# Fitting a minibinder to a y4mF family regulator

One arginine stands out on the target, a y4mF family transcriptional regulator from Nocardia farcinica. It meets two aspartates and an isoleucine on helix 1 of the starting 93-residue binder, whose helix 4 lies across a neighbouring, more hydrophobic surface. Every structure and outcome here is computed, and none is measured.

Target sequence: MTEWQHVGELTRQVAAELRVQRAALDWTQQDLAQRVGIPHDALARIEACGSSIDLDLLTRFAAVFALDPPDFLAAAIRNSEQRLRDGNLYLPDGSLDPVQVSVAPPSKEHLAMLRATREERKRQRGE

Starting binder: SPSLEQRLANALDDFIDAAERSDSPAGRERMERVAVKIRRILRKIGNPDLEAFFNRMLAEARRTPPKDVEKYLLQSQMELKVRYALAVVRRRQ

This is the structural model for those sequences.
């Protein structure tokens, strides 16, 4: 029995990449949906592999992560294949999966990004 | 209503705020109260590795001076969320 009766393998790989890439930026589904310009429930269906991803939407996802669409697709395929092959995962930025390797302290730029993301979330909560 | 993921993210933001003020008894008490809330969310998610990871975060937060704790928690809560994302992805593979 397959859980993917409405989507193919590439869509599943892209959906996985969306979840991992946004988490690596400390974004929730709501954060990504807002940045892409789609409803939260549409993104939730995509990440659950319940709907396909058209080419225009794929392009918007890639742009949000500062990638050209071919590079984004290549990363999604490679990272999914790596997850199946080794059990060791590489994040979209090329770093090792934090579950398996202690990460270095964040750079000053990364720390600033994390702070900014958190402040935006708090503002959206009405704080 | 917010998803478990959104509830976790909100609670982690509250945890960082409380940990930054944990040099007072009131701040310490709030940090511990929010930690209970986070554990409840993680139990609903049902992944023991995430619970274990958060228990380590909490232990470290307790012994980190408040002036340093925000940097540690910003990084570690992102790592917790990445571990959650990977757990979801692996279950669907």
């Amino acid at each position: 029995m397959t859980e993917w009766q409405h989507v193919g393998e590439l869509t599943r790989q892209v959906a996985a990449e969306l979840r991992v890439q946004r988490a690596a930026l400390d974004w929730t589904q709501q954060d990504l949906a807002q940045r892409v310009g789609i409803p939260h429930d549409a993104l939730a269906r995509i990440e659950a592999c319940g709907s396909s991803i058209d080419l225009d939407l794929l392009t918007r996802f890639a742009a949000v992560f500062a990638l050209d669409p071919p590079d984004f697709l290549a990363a999604a395929i490679r990272n999914s294949e790596q997850r199946l092959r080794d059990g060791n995962l590489y994040l979209p930025d090329g770093s090792l999966d934090p579950v398996q390797v202690s990460v270095a302290p964040p750079s000053k730029e990364h720390l600033a990004m994390l702070r900014a993301t958190r402040e935006e979330r708090k503002r959206q909560r009405g704080e | 209503s917010p998803s478990l993921e959104q509830r976790l993210a909100n609670a982690l933001d509250d945890f960082i705020d409380a940990a930054e003020r944990s040099d007072s008894p009131a701040g310490r008490e709030r940090m511990e109260r929010v930690a209970v809330k986070i554990r409840r969310i993680l139990r609903k998610i049902g992944n023991p590795d995430l619970e274990a990871f958060f228990n380590r975060m909490l232990a470290e937060a307790r012994r980190t001076p408040p002036k340093d704790v925000e940097k540690y928690l910003l990084q570690s809560q992102m790592e917790l969320k990445v571990r959650y994302a990977l757990a979801v992805v692996r279950r669907r593979q």

Each step swaps binder residues in the incumbent, the best design so far, and is judged against it.

## Step 1: Q6N/L74F

Binder Gln6, in helix 1, hydrogen-bonds to target Thr28, while Leu74, in helix 4, rests against target Leu111, Leu114 and Arg115. The modelled interface deteriorates sharply, leaving no reliable placement. Asparagine may fall short, or phenylalanine may crowd its neighbours.

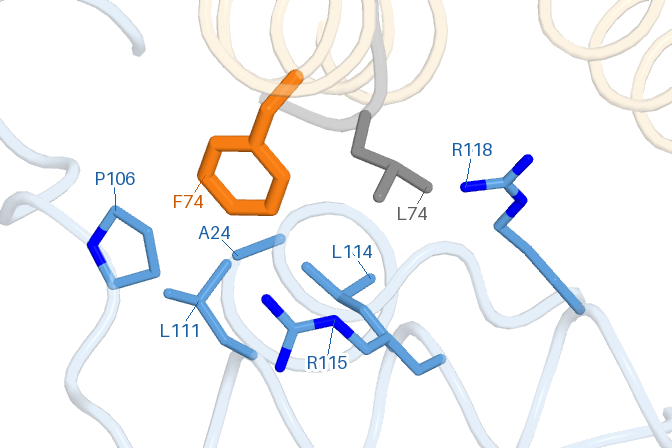
L74F near target Leu111, Leu114 and Arg115, with the old side chain gray, the new one orange and target residues blue. Throughout, dashed lines are the polar contacts of just the one model drawn; a bond that most other predictions lack is treated as absent in the text.

## Step 2: V82G/R83I

In helix 4, binder Val82 covers target Ala23 and Ala24, and binder Arg83 hydrogen-bonds to the backbone of target Pro98. The variant is inferior by the score, and its docking is uncertain. Losing either the hydrophobic cover or the hydrogen-bond donor could explain this.

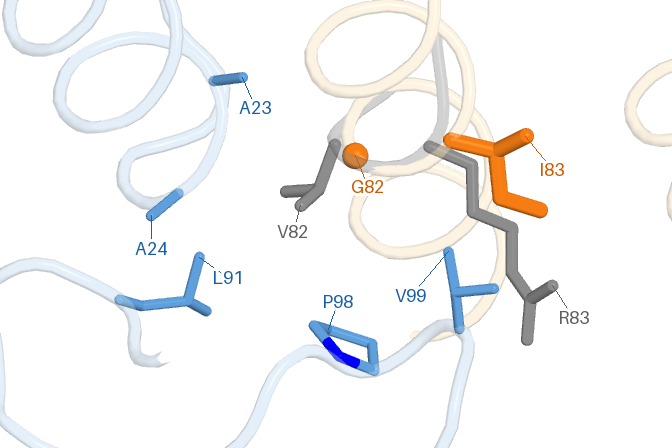
V82G/R83I overlaid on the earlier pose, near target Ala23, Ala24 and Pro98.

## Step 3: E5S/R92W

Binder Glu5 forms salt bridges with target Arg19 and Arg22. Binder Arg92, in the tail, touches target Ala48 and bonds to the Glu47 backbone, but sits near the like-charged Arg19. This pair is predicted to bind much worse, with no settled pose. Relieving that repulsion apparently cannot offset the lost polar links or added bulk.

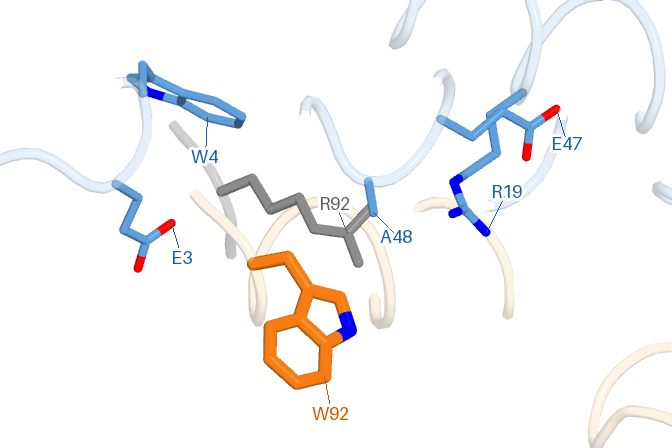
R92W overlaid on the earlier pose, near target Arg19, Glu47 and Ala48.

## Step 4: V82P/R83Q

The binder's contacts with target Ala23, Ala24 and Pro98 change again. The result is far inferior by the score and cannot be placed with confidence. Proline probably disrupts helix 4, though glutamine's shorter reach may contribute.

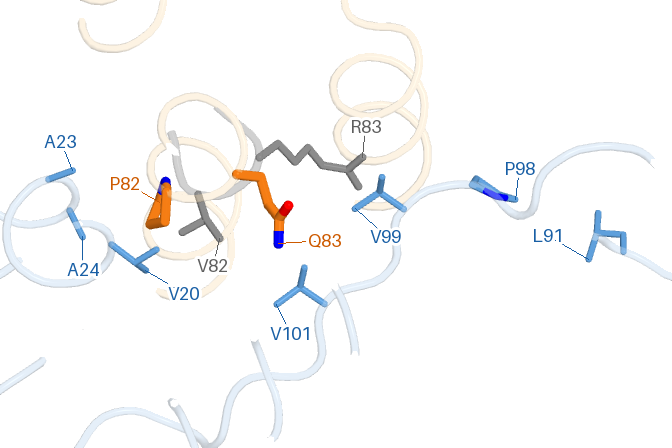
V82P/R83Q beside target Ala23, Ala24 and Pro98.

## Step 5: V82L

Only binder Val82 changes, over target Ala23 and Ala24. The modelled interface deteriorates badly, and no dependable pose emerges. With its present neighbours, the longer leucine may lack room.

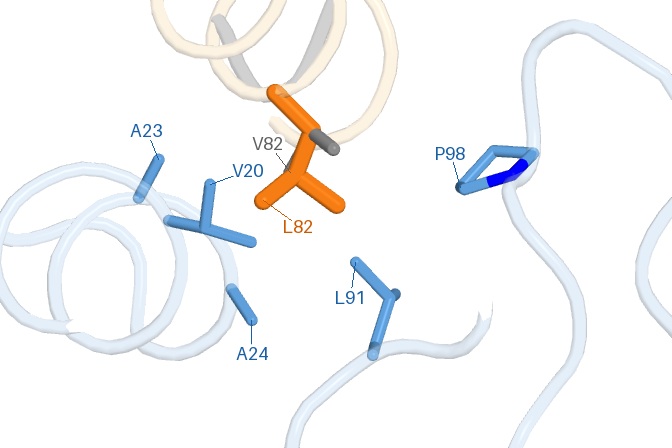
V82L overlaid on the earlier pose, near target Val20, Ala23 and Ala24.

## Step 6: E70D/L86E

At opposite ends of helix 4, binder Glu70 pairs with target Arg115 and Leu86 leans on target Val20. Predicted binding is much worse, and the binder's position becomes uncertain. A shortened acid and a charge against a hydrophobic residue are both plausible causes.

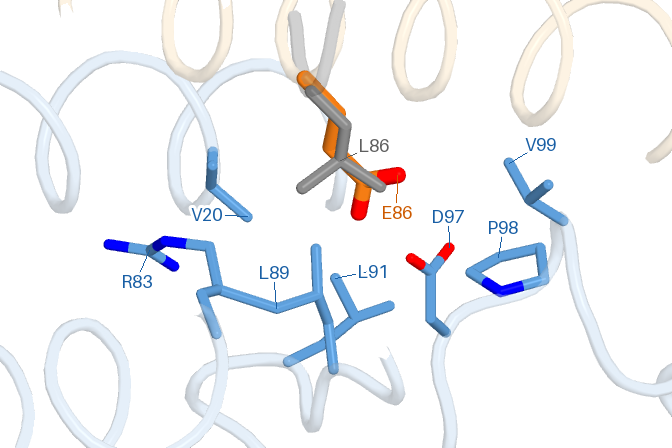
L86E overlaid on the earlier pose, near target Val20, Arg83 and Asp97.

## Step 7: L86E

Binder Leu86, the partner of target Val20, now changes alone. The design is again far inferior by the score, without a trustworthy pose, so this swap suffices for a large loss. A carboxylate may be costly to bury beside target Val20 and Asp97.

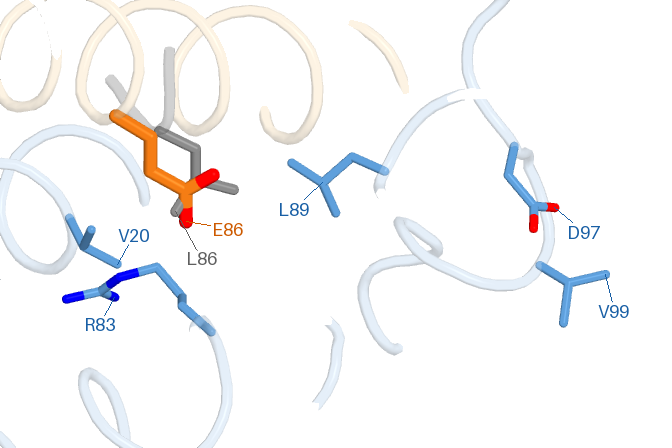
L86E beside target Val20, Arg83, Asp97 and Val99.

## Step 8: E5Y/A9Y/V88Y

Tyrosines replace binder Glu5, paired with target Arg19 and Arg22; Ala9, which grazes target Thr28; and Val88, which lies against target Arg19. The modelled interface deteriorates greatly and has no clear arrangement. Three rings may overcrowd the area while removing a useful charge.

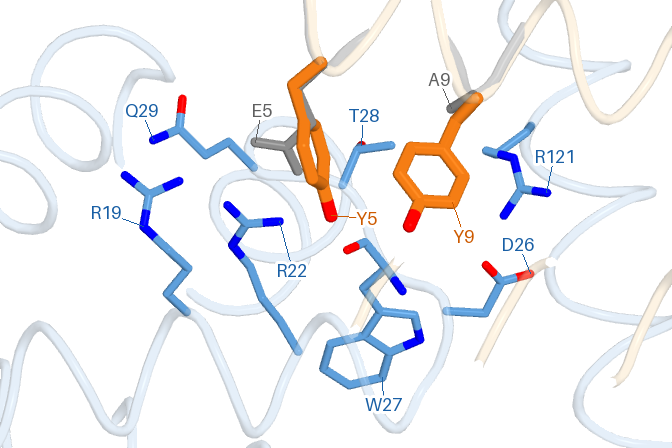
E5Y/A9Y overlaid on the earlier pose, near target Arg19, Arg22 and Thr28.

## Step 9: N10D/V89I

Binder Asn10 touches target Arg125 and shares a backbone hydrogen bond with it, while Val89 meets target Ala16, Arg19 and Arg83. The variant is predicted to bind worse. Asp10 keeps the old contacts, but Ile89 retains only target Ala16, and the binder loses its salt bridge from Glu5 to target Arg19. The extra bulk may displace the end of helix 4, although neither swap is isolated.

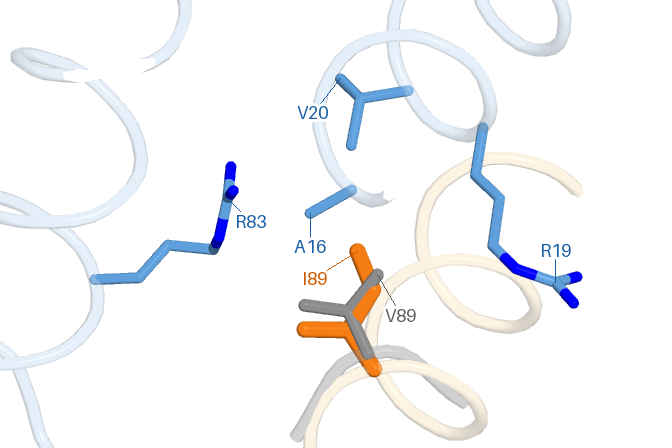
V89I beside target Ala16, Arg19, Val20 and Arg83.

## Step 10: N47S/M78Y/V82L

Binder Asn47 sits in a loop without a lasting target contact, Met78 touches target Leu114, and Val82 covers target Ala23 and Ala24. The modelled interface improves, and all three swaps enter the incumbent.

The binder shifts. Tyr78 hydrogen-bonds to target Gln21 and nestles among Ala24, Leu25, His110 and Leu114, while Leu82 meets target Val20, Gln21 and Ala24. Binder Ser47 stays uninvolved, Glu5 loses both salt bridges and Gln6 its hydrogen bond. Since V82L alone fared badly, the leucine probably depends on the new pose, which the tyrosine may anchor.

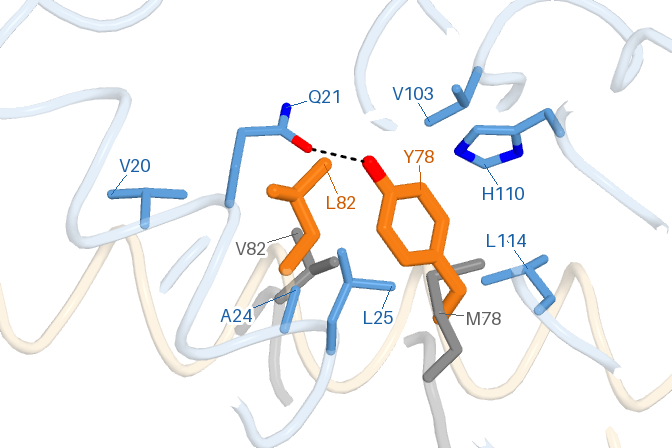
M78Y/V82L among target Val20, Gln21, Ala24, Leu25, His110 and Leu114.

## Step 11: N10V

Binder Asn10 still lies against target Arg125, with its backbone hydrogen bond. Valine proves superior by the score and is carried forward. It keeps the packing without the bond, and binder Asp13 gains a salt bridge to target Arg125. A nonpolar neighbour may suit the arginine's carbon chain while freeing its charged tip.

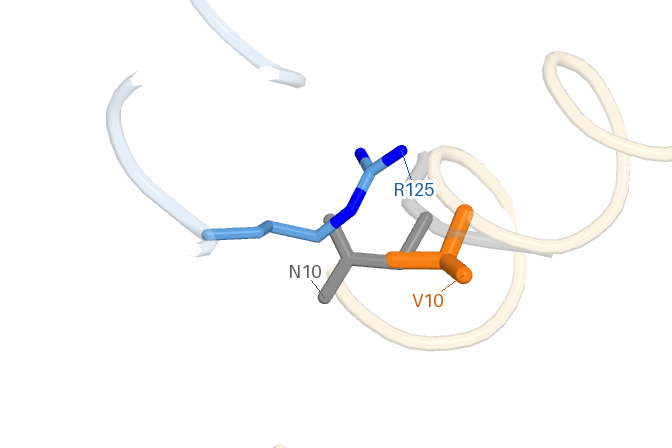
N10V next to target Arg125.

## Step 12: K81R

Binder Lys81, in helix 4, touches target Ala24 and pairs with Asp26, close to the like-charged Arg121. The swap is predicted to bind far worse and yields no convincing pose. Charge is conserved, so the broader guanidinium group may fit poorly or press too near target Arg121.

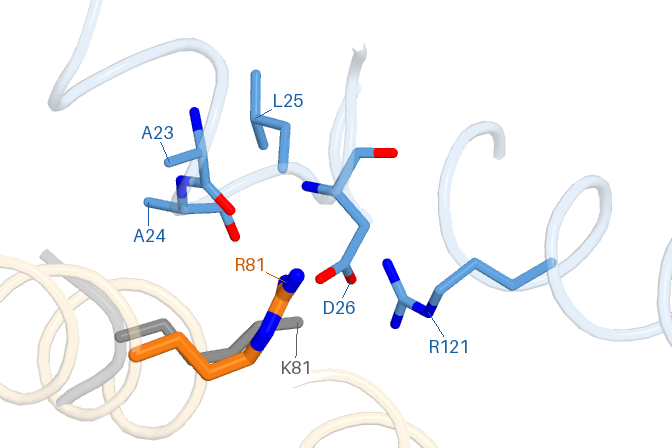
K81R overlaid on the earlier pose, near target Ala24, Asp26 and Arg121.

## Step 13: A9V/K71V

Binder Ala9 just brushes target Asp26, and Lys71 rests on target Leu111. Here the modelled interface deteriorates. Val9 contacts target Asp26 and Arg121, and Val71 adds target Pro105, but binder Leu74 loses target Leu111 and Val89 loses target Arg19. The new contacts may come at the expense of better ones.

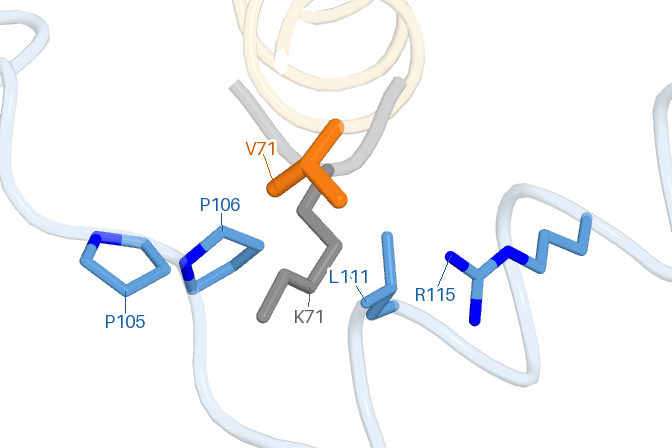
K71V beside target Pro105 and Leu111.

## Step 14: I16Q/Y78N/K81M

Binder Ile16 lies along target Arg118, Tyr78 fills the pocket by target Gln21 and Leu114, and Lys81 pairs with target Asp26. This combination is far inferior by the score, with docking unresolved. It gives up a hydrophobic side chain, a ring and a salt bridge, any of which could matter.

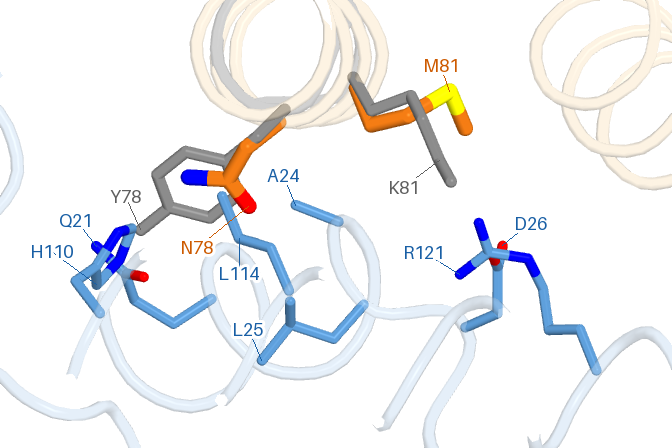
Y78N/K81M overlaid on the earlier pose, near target Gln21, Asp26 and Leu114.

## Step 15: P2K/L86Q

Binder Pro2 has no persistent target contact, and Leu86 now touches target Val20 and Asn79. The pair is predicted to bind better and becomes the incumbent.

The pose moves again. Gln86 hydrogen-bonds to target Arg83 and the backbones of Asn79 and Gln100, and contacts Val99 and Val101. Binder Leu82 also reaches target Val101 and Val103. Lys2 remains uninvolved, making glutamine the likelier cause. Its neutral amide can donate hydrogen bonds, unlike the glutamate tried in the starting design.

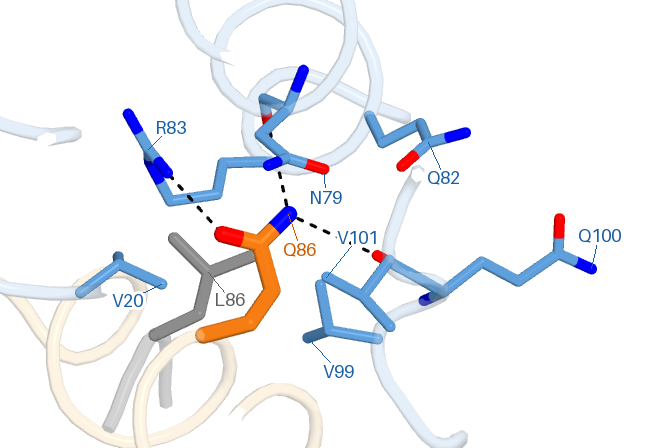
L86Q among target Asn79, Arg83, Val99, Gln100 and Val101.

## Step 16: K81P/V89A

Binder Lys81 holds its salt bridge to target Asp26, and Val89 now meets target Val20 and Arg83. The modelled interface deteriorates severely, leaving the pose in doubt. Proline removes the charge and probably bends helix 4, while alanine offers less surface.

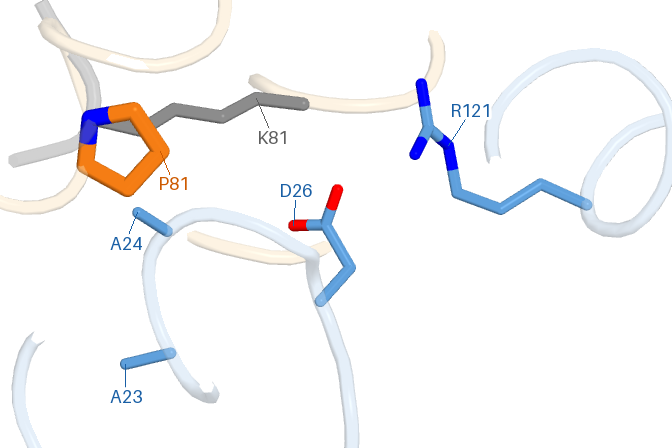
K81P overlaid on the earlier pose, near target Ala24, Asp26 and Arg121.

## Step 17: Y78F

This swap removes the hydroxyl through which binder Tyr78 bonds to target Gln21. Phenylalanine is inferior by the score, so tyrosine stays. The ring keeps its four other partners, but the bond is gone, as is that from binder Gln86 to the target Gln100 backbone. The hydroxyl appears to help position helix 4.

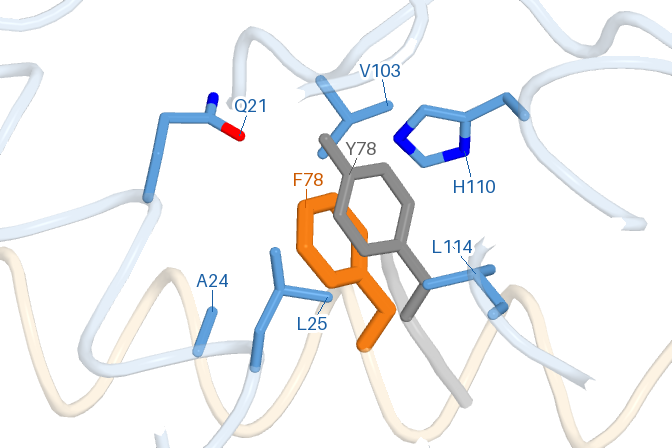
Y78F among target Gln21, Ala24, Leu25, His110 and Leu114.

## The resulting design

The best design comes from step 15 and carries P2K/N10V/N47S/M78Y/V82L/L86Q. It is predicted to bind far better than the start, with a confidently modelled interface.

Final binder: SKSLEQRLAVALDDFIDAAERSDSPAGRERMERVAVKIRRILRKIGSPDLEAFFNRMLAEARRTPPKDVEKYLLQSQYELKLRYAQAVVRRRQ

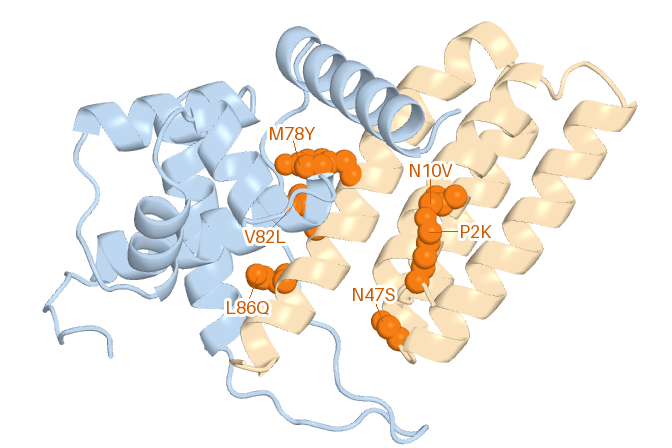
The final complex, with the target pale blue, the binder pale orange and side chains that differ from the start as orange spheres.

## What this target wants

On binder helix 1, the predictions favor valine at 10 against target Arg125. Binder Asp13 and Asp17, never varied, complement the target's basic patch of Arg118, Arg121, Lys122 and Arg125, with Ile16 alongside Arg118.

On helix 4, they favor tyrosine at 78, offering a ring for the pocket and a hydroxyl for target Gln21, together with leucine at 82. Position 81 suits lysine facing target Asp26, and 86 suits a neutral amide that reaches the target backbone. Binder Glu70 and Leu74 hold the region around target Arg115, and Val89 meets target Val20 and Arg83.

The predictions disfavor glutamate at 86, arginine at 81, phenylalanine at 78 and leucine at 82 without its accompanying swaps. Proline or glycine within helix 4 also looks costly, though each was tried only alongside another change.